Shaping a minibinder for an extensin family protein

The target is an extensin family protein from Sphingosinicellaceae.

Target sequence: MKAWPLLLAAALAACGRPGPAPAPPPGRDPALKAYADLGRDPALCRAALERMGIRPTIVQGRAGPGGCGYGWAVSRQPAPPGNPRWLPDQPVTSCAVAAALTRWEQDVLQPAARRHLGEAVVAIRHFGGYGCRPISNRPGAQLSEHARANAVDIGSFRLASGRDITVLKHWSGNAAERAFLREIRNGACRHFGTTLSPDYDAPHADHLHVDQAARSQPFCR

Starting binder: MEFAPGYEEFVQYARFLELHGFEVEFRRDYMEARKDGKRYRFYYSDSEDRLDRFLKKRGIPFYFY

Nothing here was measured in a lab: all structures and outcomes are computer predictions.

Problem: What does Gln12Lys do in the binder's first helix?

Solution: It is predicted to be tolerated. Gln12 hydrogen-bonds to the backbone of target Gly129 and Tyr130, whereas lysine lies against target Arg133, close to a like charge. The contacts don't explain why this costs so little. The starting binder remains the working design.

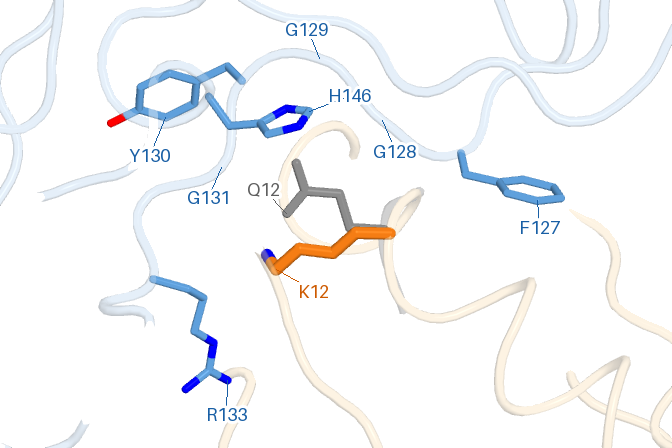
Gln12Lys near target Gly129, Tyr130 and Arg133, with the old side chain gray, the new one orange and target residues blue. These views use one predicted model apiece and draw its polar contacts as dashes; some don't hold up in repeat predictions, and the text doesn't count them.

Problem: How does Glu8Gln/Phe64Trp, in the first helix and the C-terminal tail, fare?

Solution: Predicted binding is about the same, and neither change is kept. Gln8 rests on target Val92, which glutamate only grazed. Trp64 retains phenylalanine's contacts with target Arg133 and Ser136 and also reaches Gly131 and His146. Extra contact alone need not make a better design.

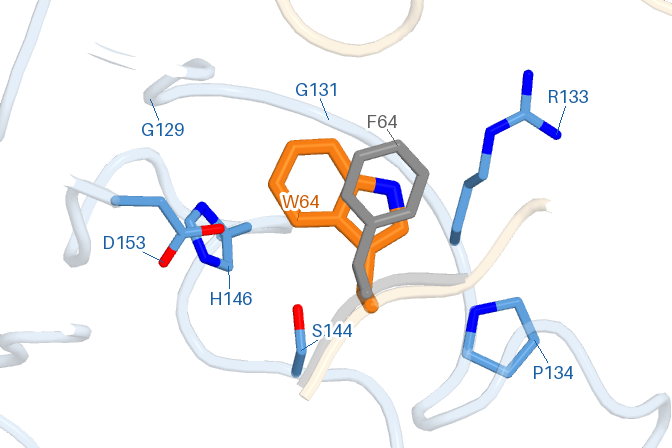
Phe64Trp with target Gly131, Arg133 and His146.

Problem: What happens with Tyr65Ile, at the binder's last residue?

Solution: The change is predicted to be neutral and is set aside. Isoleucine loses tyrosine's hydrogen bond to target Ser136, but still sits against Ser136, Pro203 and His204 and keeps a backbone hydrogen bond to His209. Packing here seems not to require a ring or a hydroxyl.

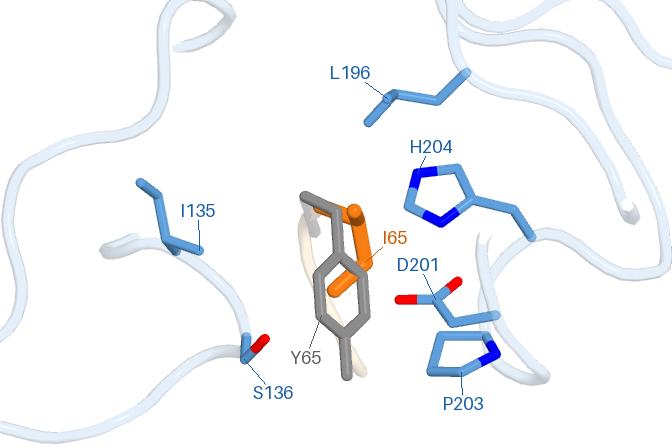
Tyr65Ile with target Ser136, Pro203 and His204.

Problem: What about Phe64Asn, one step back along the tail?

Solution: This too is predicted to be tolerated, leaving the working design as it is. The backbone hydrogen bond to target Ser136 goes, but asparagine hydrogen-bonds to Arg133 and touches Ile135. Target Arg133 apparently accepts either an aromatic face or a polar partner.

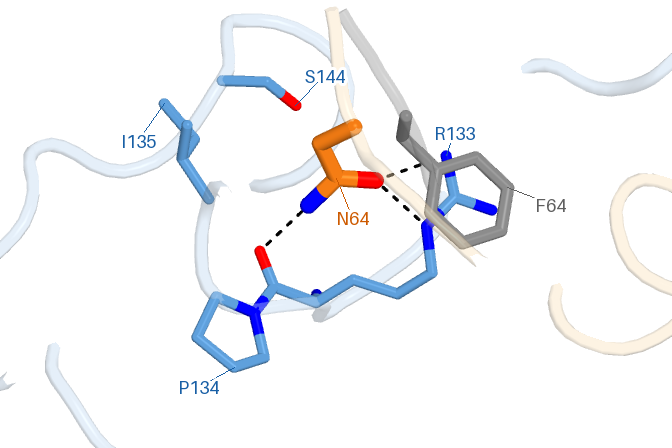
Phe64Asn with target Arg133 and Ile135.

Problem: What is the effect of Arg15Glu/Phe26Glu, in the first helix and first strand?

Solution: A large predicted loss follows, and the pair is dropped. Arg15 had lain on target Phe127, hydrogen-bonded to the Pro203 backbone and formed a salt bridge with Asp206, while Phe26 covered target Pro88. The variant cannot be placed reliably. Charge repulsion at Asp206 or lost nonpolar contact at Pro88 could each be responsible.

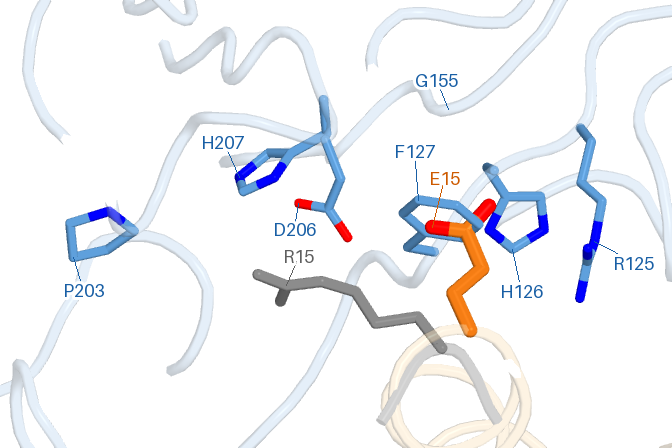
Arg15Glu, laid onto the working design's pose, with target Phe127, Pro203 and Asp206.

Problem: How does Tyr7Trp/Glu48Arg, with a change in each helix, compare?

Solution: It is predicted to bind better and becomes the working design. Tyr7 touched target Asp89, and the broader tryptophan spans Pro88, Asp89 and Gln90. Arg48 gives up glutamate's salt bridge to target Arg133 and finds no stable partner, while binder Glu8 gains a salt bridge to target Arg62. The wider ring is a plausible source of the gain, but neither change is tested alone.

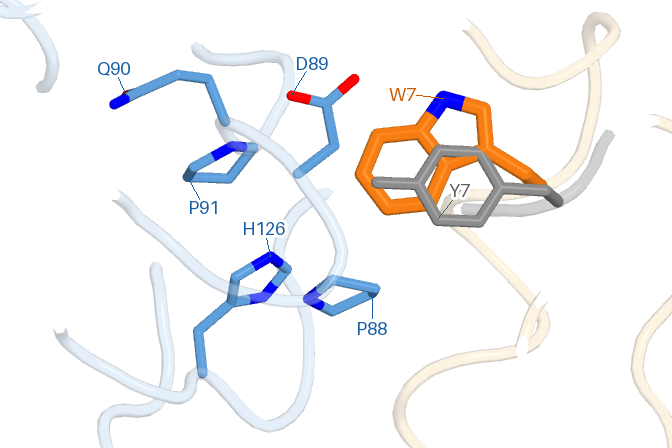
Tyr7Trp with target Pro88, Asp89 and Gln90.

Problem: What does Glu9Lys do in the first helix?

Solution: It is predicted to impair binding and is discarded. Glu9 pairs with target Arg62 and leans on Tyr130, whereas lysine makes no lasting contact. The neighboring salt bridge from binder Glu8 to Arg62 disappears too, as does binder Tyr65's contact with target His204. Arg62 probably favors negative charge on this stretch of helix.

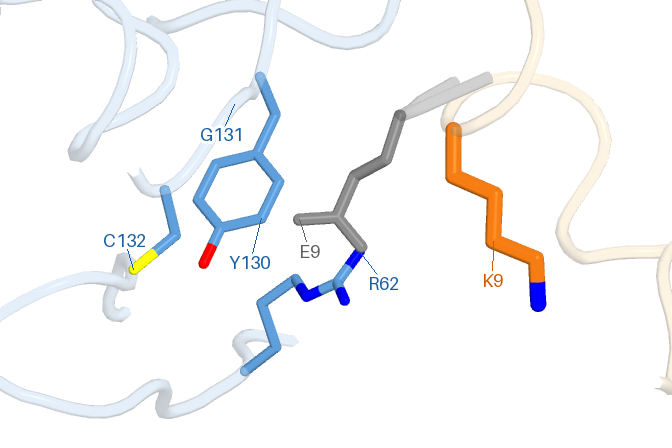
Glu9Lys with target Arg62 and Tyr130.

Problem: How does Phe26Trp, in the first strand, fare?

Solution: The predicted loss is large, so phenylalanine stays. Its ring rests on target Pro88, but with tryptophan no dependable arrangement of the complex emerges. The site may need a closely fitting nonpolar ring, with the bulkier one disturbing either the interface or the binder's own fold.

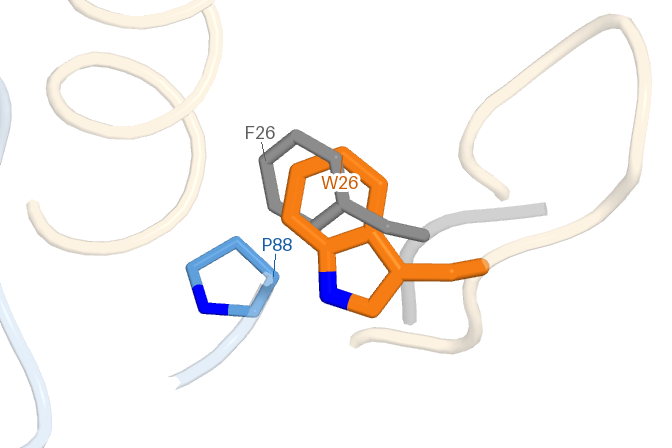
Phe26Trp, laid onto the working design's pose, with target Pro88.

Problem: What comes of Phe3Arg/Phe62Trp, in loops at opposite ends of the binder?

Solution: The pair is predicted to be very damaging and is not kept. Phe3 had nestled against target Pro88 and Asp89, while Phe62 only brushed Arg133 and Asn137. The variant's position is too uncertain to read new contacts. Losing a nonpolar partner for Pro88 may matter, though the added bulk at position 62 cannot be ruled out.

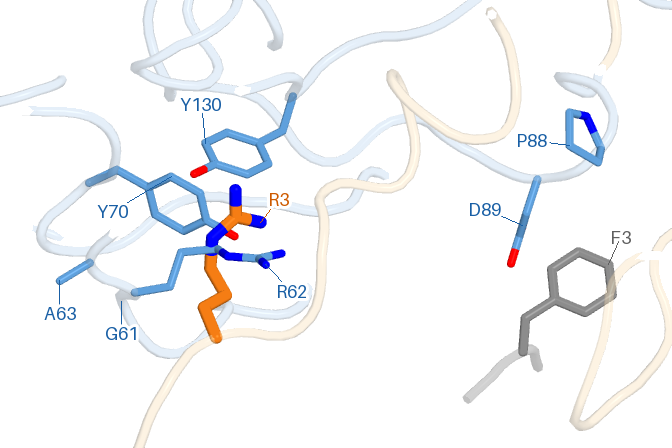
Phe3Arg, laid onto the working design's pose, with target Pro88 and Asp89.

Problem: What happens with Gln12His, in the first helix?

Solution: A large predicted gain results, and the change joins the working design. By this stage Gln12 touches target Gly128 and shares a backbone-to-backbone hydrogen bond with Phe127. Histidine still touches Gly128, hydrogen-bonds to the backbone of Phe127 and Gly129, and meets His146. Glycines leave the backbone exposed, and a compact polar ring probably fits that surface better than flexible glutamine or lysine.

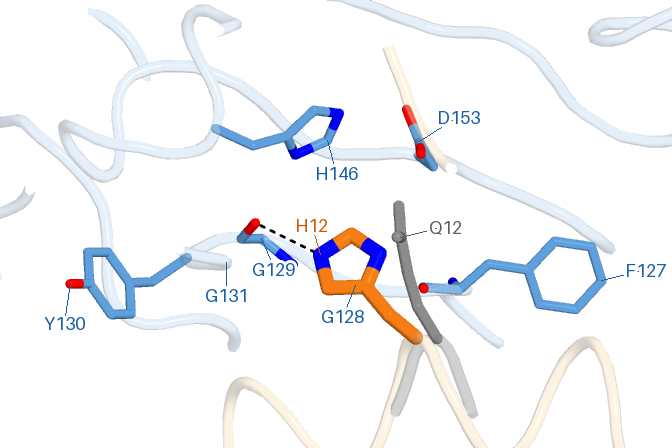
Gln12His with target Phe127, Gly128, Gly129 and His146.

Problem: What does Phe3Leu/Glu8Gln do in the N-terminal loop and first helix?

Solution: It is predicted to be tolerated, without displacing the working design. Leucine preserves phenylalanine's contacts with target Pro88 and Asp89. Gln8 loses the salt bridge to target Arg62 but stays on Val92, hydrogen-bonds to its backbone and reaches Pro91. These new contacts may offset the missing charge.

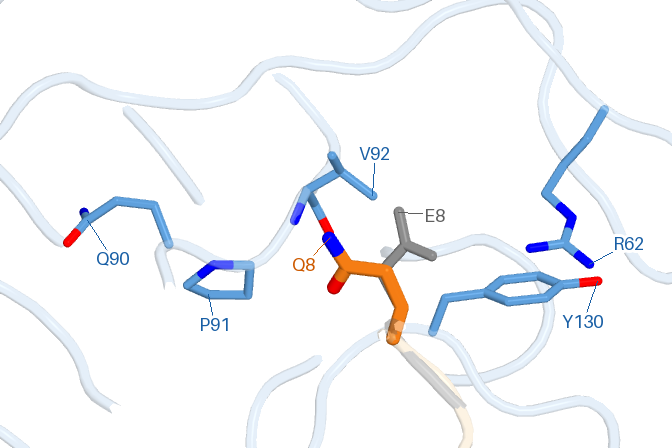
Glu8Gln with target Arg62, Pro91 and Val92.

Problem: How does Phe3Ala/Tyr63Ile, in the two terminal loops, compare?

Solution: It is predicted to bind much worse and is set aside. Phe3 and Tyr63 had covered target Pro88 and Pro203 respectively, and the variant has no well-defined placement. Aromatic rings stack well on proline, and both are removed here. Alanine may be too small where leucine sufficed, but the blame cannot be divided.

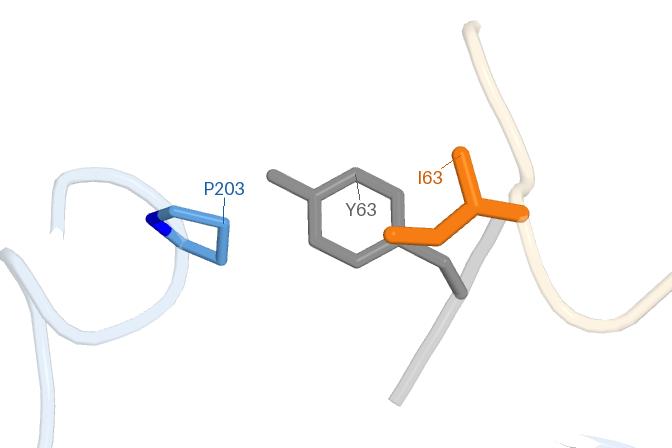
Tyr63Ile, laid onto the working design's pose, with target Pro203.

Problem: What is the effect of Phe26His/Tyr63His, in the first strand and the tail?

Solution: Predicted binding falls sharply, and the working design stands. His26 still touches target Pro88, but His63 leaves Pro203 for Asn137, and binder Tyr65 loses contact with target Ile135. A shifted tail or a smaller, more polar ring on Pro88 could account for the loss.

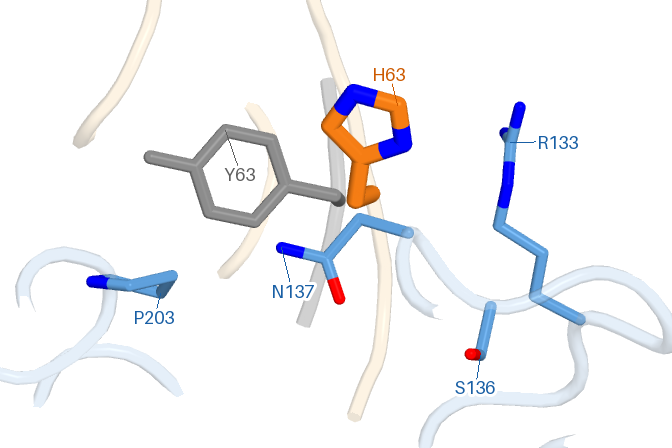
Tyr63His with target Asn137 and Pro203.

Problem: What comes of Trp7Tyr/Val11Ala, a turn apart on the first helix?

Solution: This pair is predicted to impair binding severely and is dropped. Tyr7 touches target Asp89 but gives up tryptophan's reach to Pro88 and Gln90. Valine had fitted among target Pro88, His126, Phe127 and Gly128, of which alanine reaches only Phe127. Together, the smaller side chains probably leave this patch underfilled.

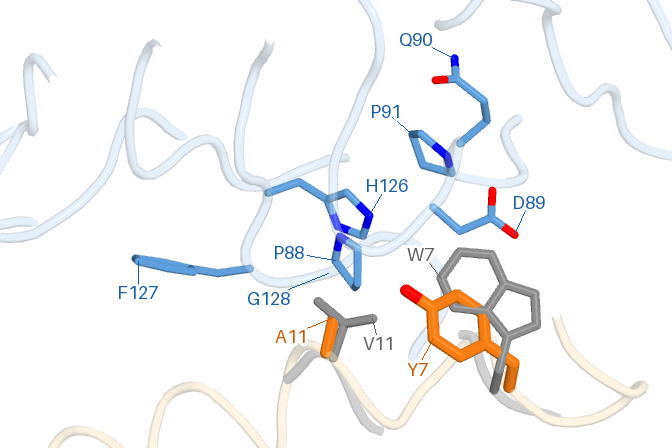
Trp7Tyr/Val11Ala with target Pro88, Asp89, Gln90, His126, Phe127 and Gly128.

Problem: How does Arg15Asp/Leu19Trp, further along that helix, fare?

Solution: The outcome is a large predicted loss, so neither change is kept. Arg15 had engaged target Phe127, Pro203 and Asp206, while Leu19 only skimmed Leu168 and Asp206. Where the variant sits is unresolved. As with glutamate at position 15, an acid facing Asp206 is a likely problem, although Trp19 could also crowd the site.

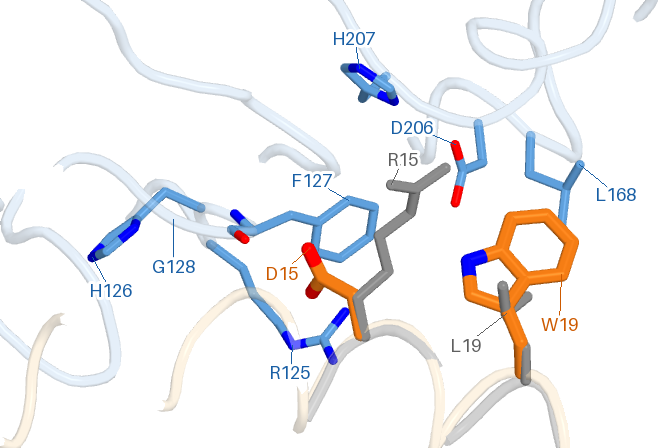
Arg15Asp/Leu19Trp, laid onto the working design's pose, with target Phe127, Leu168 and Asp206.

The best design overall carries Tyr7Trp/Gln12His/Glu48Arg. It is predicted to bind far better than the starting binder, with a confidently modelled interface.

Final binder: MEFAPGWEEFVHYARFLELHGFEVEFRRDYMEARKDGKRYRFYYSDSRDRLDRFLKKRGIPFYFY

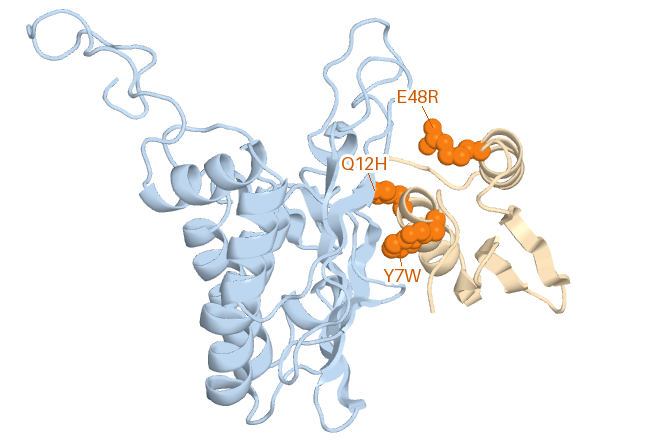
The whole final complex, with the target pale blue, the binder pale orange and side chains that differ from the start as orange spheres.

The predictions favor a binder whose first helix carries much of the interface. Histidine at position 12, against the target backbone from Phe127 to Gly129, is the clearest individual gain. Around target Pro88, they favor nonpolar cover from binder Trp7, Val11, Phe26 and either phenylalanine or leucine at position 3. Charges are best matched, with binder Glu9 facing target Arg62 and binder Arg15 facing target Asp206. In the tail, Tyr63 on target Pro203 appears worth keeping, while positions 64 and 65 are more forgiving. Arg48 ends up hydrogen-bonded to the target's Cys132 backbone but near the like charge of Arg133, so its own value is unclear.

The predictions argue most directly against lysine at binder position 9 and tryptophan at 26. On the less certain evidence of paired changes, they also disfavor acids at 15, small or charged residues around target Pro88, and replacing the tyrosine at 63.